# Fitting a nanobody to the helices of a GYD domain protein

An acidic protein surface poses an awkward chemical problem. Its carboxylates are comfortable in water, so a binder that covers them has to offer replacement partners while also fitting the nonpolar atoms in between. Our target, a GYD domain-containing protein from Pseudomonadota, presents such a site: mostly helical, rich in aspartate and glutamate, with a lysine and some hydrophobic surface mixed in.

Target sequence: MSYVTVSNWNLESWDDSMLGIAQDKFVPMIQALGATTVSMVRTGDLSMMVVTHYPDGETAKIAAEKISEIRSEAAAEFSMSLVSVQAGEVLASG

Starting nanobody: DVQLQASGGGSVQAGGSLRLSCVASQNLSGASYVGWYRQVPGSQRERVALIYRDKTYYAGSVEGRFTISRDNAKNSIYLQMNNLKPEDSAVYYCRAFAGEDYWGQGTQVTVSS

Folding the sequences together gives this model.
């Protein structure tokens, strides 16, 4: 069963260079943990959500051991703070 | 592997100017982005200026006073700093990202009032 994590973030400020850095540096770093898809979604003027798919829960468990370092690096890069994390198995998809 | 050498720091009176230079050991044309950051003791490193593709971005505190540029033929990144203020005093680091982050060793800028 595939597995998904969702992290929510507040930002202090926004500019378009953040999209480039996210695409060029942080998406590949998360993919290297075994993610099949990484989506960074703008949810408000100063908020965003990162949705990460893994092929299974074991891959997600291993990734969870390393993701905190990536999140800390992203937080410093973008002047943002982690609000919440949710995770679970995918029960149905299209 | 890319190595960056920063230079051009020094002491200057408030209102003065400095130009920082950063020379890379390899061609920077493949870098996704390049920039200048600064750090005062006890604080985190902060972004001062960035070039991403064909656009430049500045911290609000330096906008209008600092200009980042690069010269790919010379493998160099520059920061022109005008109308310097005591709060601009810091160690300035250049950065290039080309699949990985590369950082210069830093150059001290000290602005006295």
């Amino acid at each position: 069963m595939s597995y998904v994590t969702v992290s929510n973030w507040n930002l202090e400020s926004w500019d378009d260079s953040m999209l480039g850095i996210a695409q060029d540096k942080f998406v590949p770093m998360i993919q290297a943990l075994g993610a099949t898809t990484v989506s960074m979604v703008r949810t408000g003027d100063l908020s965003m959500m990162v949705v990460t798919h893994y092929p299974d829960g074991e891959t997600a468990k291993i990734a969870a051991e390393k993701i905190s370092e990536i999140r800390s690096e992203a937080a410093a890069e973008f002047s943002m703070s982690l609000v919440s994390v949710q995770a679970g198995e995918v029960l149905a998809s299209g | 592997d890319v190595q960056l050498q920063a230079s051009g720091g020094g002491s200057v009176q408030a209102g003065g100017s400095l130009r920082l230079s950063c020379v890379a050991s390899q061609n920077l044309s493949g870098a996704s982005y390049v920039g200048w950051y600064r750090q005062v003791p006890g604080s985190q490193r902060e972004r001062v200026a960035l070039i991403y593709r064909d656009k430049t971005y500045y911290a609000g505190s330096v906008e209008g006073r600092f200009t980042i540029s690069r010269d790919n033929a010379k493998n160099s990144i520059y920061l022109q700093m005008n109308n310097l203020k005591p709060e601009d005093s810091a160690v300035y680091y250049c950065r290039a990202f080309a699949g990985e982050d590369y950082w210069g060793q830093g150059t001290q800028v000290t602005v006295s009032s």

Every structure and outcome here is a model's prediction, and none has been checked by experiment. Residues are numbered sequentially along each chain, not by an antibody scheme.

The nanobody starts with S32 and Y33 of CDR1 against target D24 and I21. In CDR2, Y52 meets target G20 and D24, while Y57 covers target D15 to S17. In CDR3, F97 rests on target D24 and K25, R95 pairs with target E77, and D101 pairs with target K25. The framework adds Y37, hydrogen bonded to target E77, and R47, which reaches target D15 and S17.

Each trial alters the best design so far, called the parent sequence. All substitutions are in the binder.

## Trial 1: Y33R/Y52E

Q: Does the Y33R/Y52E variant hold the target more tightly?

A: Seemingly not; its predicted grip loosens greatly, and no reliable pose emerges. Y33 lay against target I21, and Y52 hydrogen bonded to target D24. Arginine puts a charge by a hydrophobic residue, and glutamate puts acid beside acid. Either could be responsible.

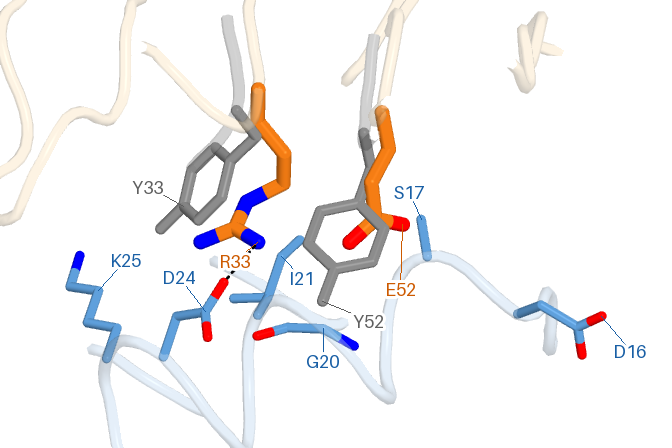
Y33R and Y52E near target G20, I21 and D24, with old side chains gray, new ones orange and target residues blue. These views use one predicted model apiece and draw its polar contacts as dashes; the description keeps to bonds found in a majority of the models.

## Trial 2: Y57S/F97R

Q: Is Y57S/F97R a worse binder than the parent sequence?

A: Yes, it is predicted to be far worse, with no dependable placement. Serine is probably too small to cover target D15 to S17 as Y57 did, and arginine replaces a ring lying on target K25 with a like charge. Their effects cannot be separated.

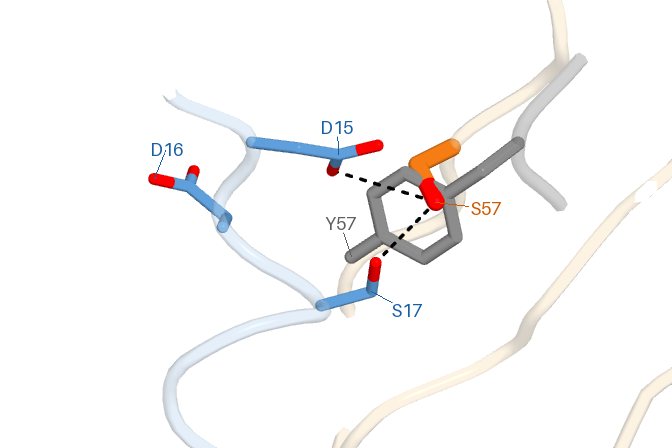
Y57S beside target D15, D16 and S17.

## Trial 3: Y57W/D101Y

Q: Could Y57W/D101Y boost affinity for the target?

A: No, predicted binding drops sharply, and the model cannot settle on a complex. Tryptophan may be too bulky for the spot by target D15 to S17, while tyrosine cannot keep the salt bridge from D101 to target K25.

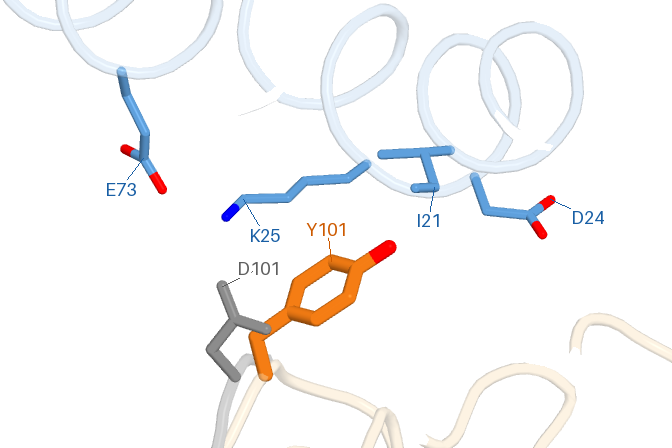
D101Y, laid onto the earlier design's pose, near target K25 and E73.

## Trial 4: Y57T/F97D

Q: Does Y57T/F97D tighten the nanobody's hold?

A: Seemingly not; the modelled hold is much weaker and the pose uncertain. Both substitutions trade a contacting ring for a short polar side chain. Aspartate at 97 could pair with target K25, but it would also sit near target D24, which may repel it.

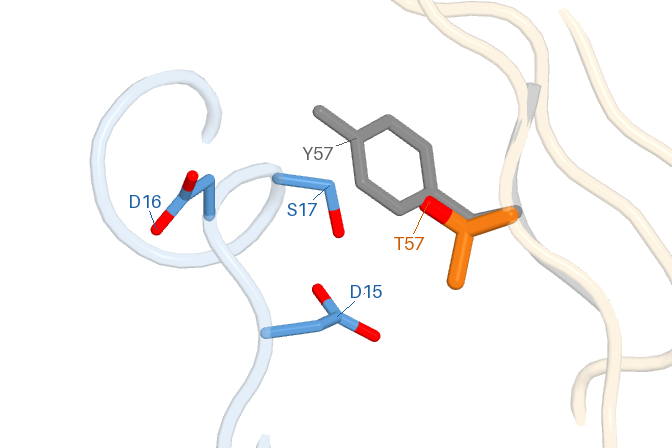
Y57T, laid onto the earlier design's pose, beside target D15, D16 and S17.

## Trial 5: D101Y

Q: Does D101Y alone bind worse than the parent sequence?

A: Yes, it is predicted to be worse, without a trustworthy pose. D101 sits near the like-charged target E73, so removing its charge might seem helpful. Apparently the salt bridge to target K25 is worth more than that relief. The drop is smaller than in trial 3, hinting that Y57W carries its own cost.

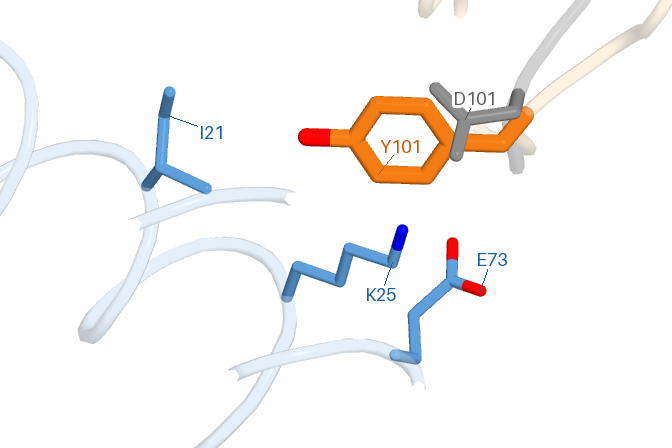
D101Y near target I21, K25 and E73.

## Trial 6: Y33W

Q: Could Y33W strengthen binding?

A: No, predicted binding stays about level. Tryptophan touches target I21 just as tyrosine did. Binder R47 gains contact with target I21 and E77, while binder Y57 loses target D15, but the rearrangement brings no clear benefit. The parent sequence stays.

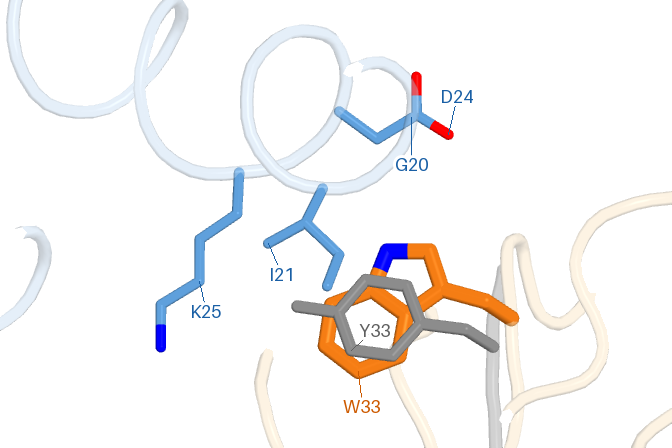
Y33W near target G20, I21, D24 and K25.

## Trial 7: Y33I

Q: Does the Y33I variant grip the target more firmly?

A: Seemingly yes; predicted binding improves, and Y33I enters the parent sequence. Isoleucine keeps the contact with target I21, a good nonpolar match. Binder L50 now reaches target S17 and I21, and binder S32 trades packing for a hydrogen bond to target D24, although binder Y57 loses target D15. Shedding tyrosine's hydroxyl-tipped ring may let these neighbors settle better.

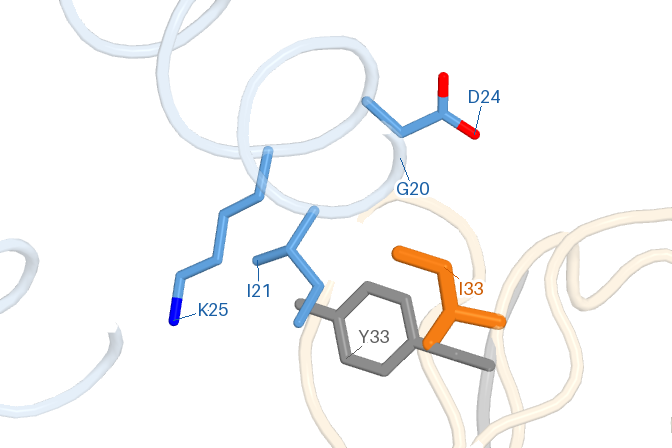
Y33I near target G20, I21, D24 and K25.

## Trial 8: Y52F/F97M

Q: Is Y52F/F97M a poorer binder than the parent sequence?

A: Yes, the prediction is poorer. Without its hydroxyl, residue 52 loses the hydrogen bond to target D24 and lies against target L19 and G20. M97 keeps target D24 and K25 and adds I21. Elsewhere, a salt bridge from binder R53 to target D24 disappears, as does the hydrogen bond from binder R47 to target S17. Lost polar partners plausibly outweigh the new packing, though neither substitution is isolated.

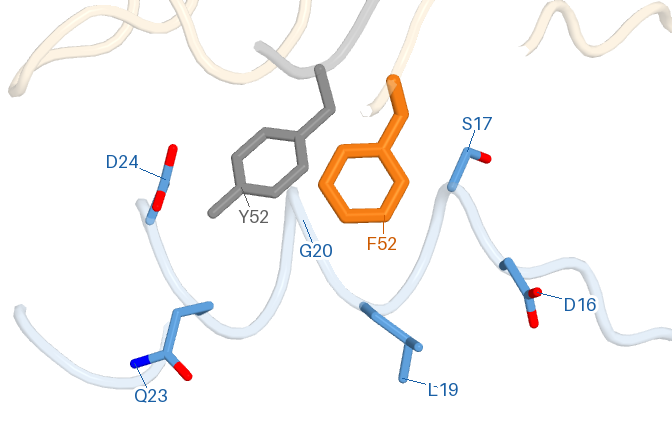
Y52F near target L19, G20, Q23 and D24.

## Trial 9: S32A/E100Q

Q: Could S32A/E100Q raise affinity?

A: No, computed binding falls steeply, and no convincing pose remains. Alanine removes the hydroxyl that hydrogen bonded to target D24, whereas E100, in CDR3, had no stable contact. That makes S32A the likelier cause, without proving it.

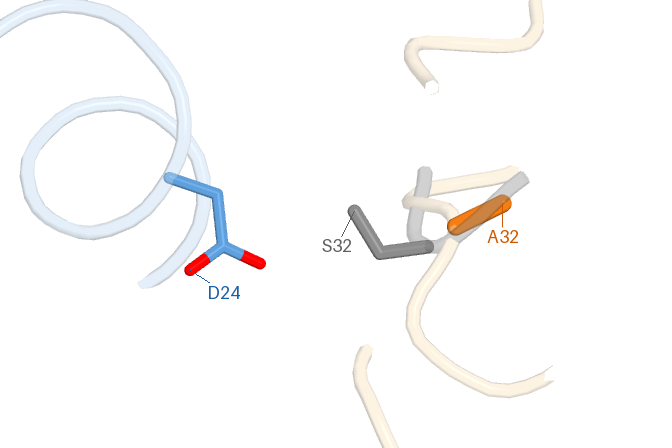
S32A beside target D24.

## Trial 10: L50D/R95Y

Q: Does L50D/R95Y hold on more tightly?

A: Seemingly not; the predicted grip is far looser and the placement unresolved. Aspartate brings charge to where leucine met target S17 and I21. Tyrosine removes R95's like-charge encounter with target K25, but also its salt bridge to target E77. Both changes could be costly.

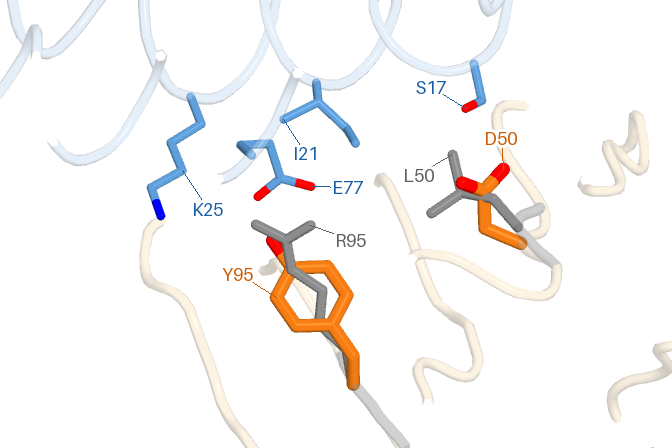
L50D and R95Y, laid onto the earlier design's pose, near target S17, I21, K25 and E77.

## Trial 11: Y52R

Q: Does Y52R bind less well than the parent sequence?

A: No, it is predicted to bind better, and Y52R is carried forward alongside Y33I. Arginine still lies along target G20 and D24, but turns the hydrogen bond to D24 into a salt bridge. Binder I33 also gains target D24, while binder L50 loses target S17. Position 52 appears to reward a partner for that carboxylate, which neither glutamate nor phenylalanine supplied.

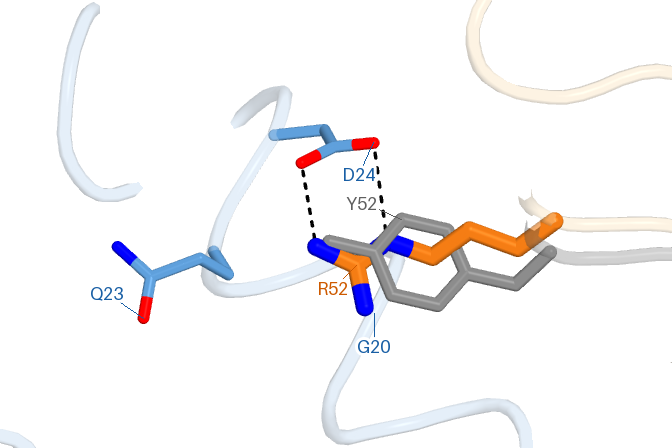
Y52R near target G20, Q23 and D24.

## Trial 12: I33F/D54G

Q: Could I33F/D54G boost binding?

A: Yes, binding is expected to improve, and both join the parent sequence. F33 touches target I21 and D24, as isoleucine did. Binder L50 regains target S17, S32 swaps its hydrogen bond to target D24 for packing, and D101 loses packing against target K25. Position 54, in CDR2, has no lasting contact before or after. Phenylalanine may fit better, or glycine may help by relaxing the loop or removing an acid near an acidic target. The credit cannot be divided.

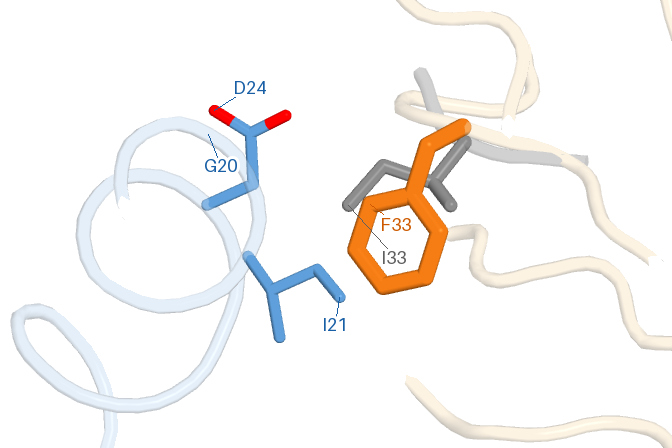
I33F near target G20, I21 and D24.

## Trial 13: F97V

Q: Does the F97V variant cling more tightly?

A: Seemingly not; its predicted hold weakens greatly. Phenylalanine spanned target D24 and K25, but valine keeps steady contact with neither. Binder D101 picks up packing against target K25, evidently too little to compensate. Being hydrophobic seems insufficient here: the side chain also needs reach.

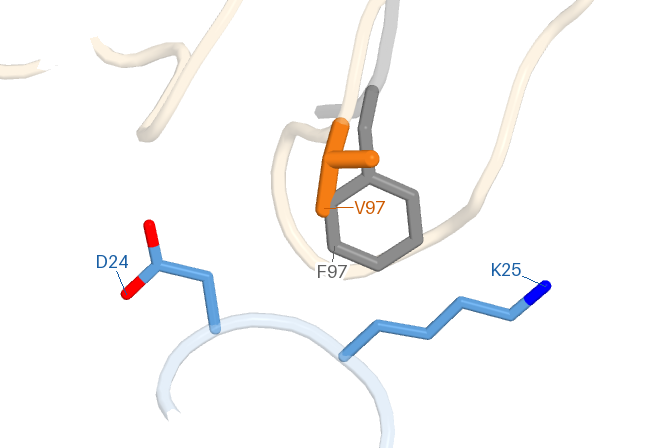
F97V beside target D24 and K25.

## Trial 14: A98L

Q: Is A98L worse at binding than the parent sequence?

A: No, the two are predicted to be about equivalent. Although this CDR3 position neighbors F97, neither alanine nor leucine consistently touches the target, so the added bulk presumably has nothing to engage. It is not kept.

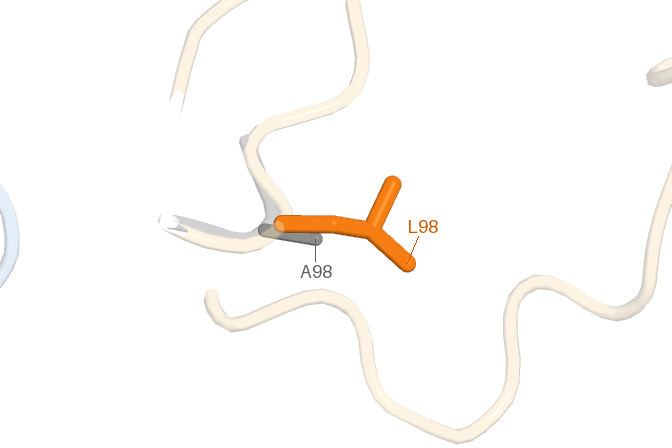
A98L, with no target residue close enough to draw.

## Trial 15: L50G

Q: Could L50G improve affinity?

A: No, modelled binding is much reduced, and the complex cannot be placed with confidence. Glycine deletes the side chain that rested on target S17 and I21. It probably leaves a gap and may also loosen the backbone. With trial 10, this suggests that position 50 needs nonpolar bulk.

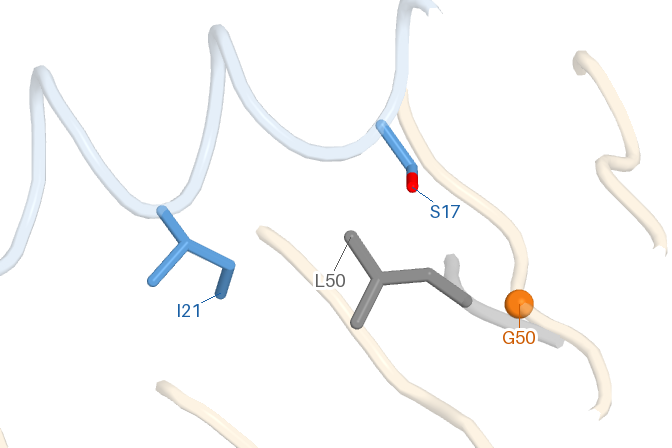
L50G beside target S17 and I21.

## Trial 16: L28I/E100Q

Q: Does L28I/E100Q give a firmer hold?

A: Seemingly not; the predicted grip stays similar, and neither substitution is kept. Position 28 in CDR1 and position 100 in CDR3 make no persistent target contact in either form. E100Q being tolerated here points further toward S32A in trial 9, although the parent sequence has since changed.

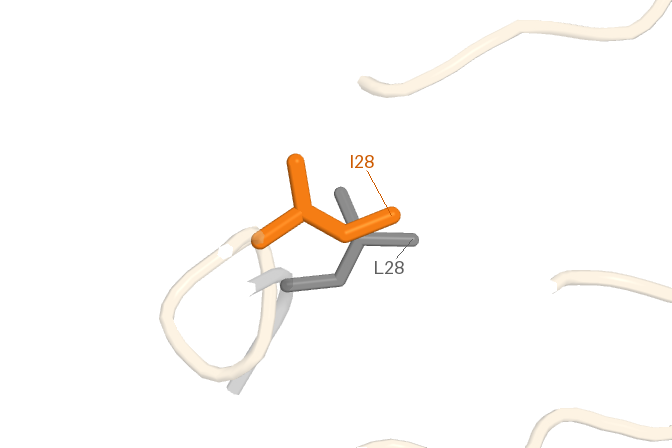
L28I, with no target residue close enough to draw.

## Trial 17: F33W/Y57T

Q: Is F33W/Y57T a weaker binder than the parent sequence?

A: Yes, it is predicted to be weaker. W33 retains target I21 and D24 and adds a hydrogen bond to D24. T57 keeps target D16 but loses S17, against which binder R47 now rests. Tryptophan was neutral relative to tyrosine in trial 6, but that does not make it equal to phenylalanine, so either substitution could contribute.

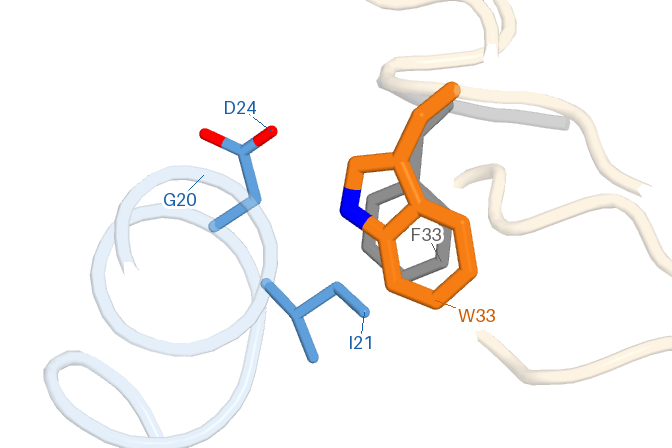
F33W near target G20, I21 and D24.

## The resulting design

The best design comes from trial 12 and differs from the start by Y33F/Y52R/D54G. It is predicted to bind far better than the starting nanobody, with a confidently modelled interface.

Final sequence: DVQLQASGGGSVQAGGSLRLSCVASQNLSGASFVGWYRQVPGSQRERVALIRRGKTYYAGSVEGRFTISRDNAKNSIYLQMNNLKPEDSAVYYCRAFAGEDYWGQGTQVTVSS

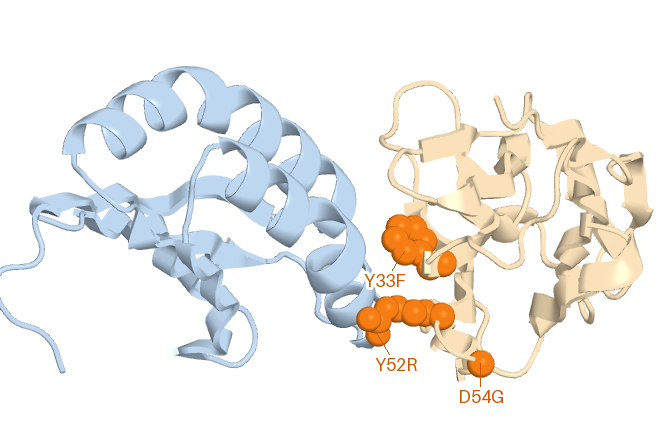
The final complex, with the target pale blue, the binder pale orange and side chains that differ from the start as orange spheres.

## What this target wants

The predictions favor nonpolar cover for target I21, supplied by binder L50 and by phenylalanine or isoleucine at binder position 33. They also favor close company for target D24: arginine at binder position 52 for a salt bridge, phenylalanine at 97 reaching across to target K25, and probably serine at 32.

Around this center, the favored design matches charges. Binder D101 pairs with target K25, binder R95 with target E77, and binder R47 with target D15 and E77, while binder Y37 hydrogen bonds to E77. Of these, only D101 is changed on its own. Tyrosine at binder position 57, over target D16 and S17, looks worth keeping, although every replacement comes paired with another substitution.

The predictions argue against shrinking binder residues 50 or 97 and against giving up a salt bridge to escape a nearby like charge. More tentatively, they disfavor acids facing target D24 and charges at binder positions 33 and 50, beside target I21. The changes tried at binder positions 28, 98 and 100 offer no evident gain.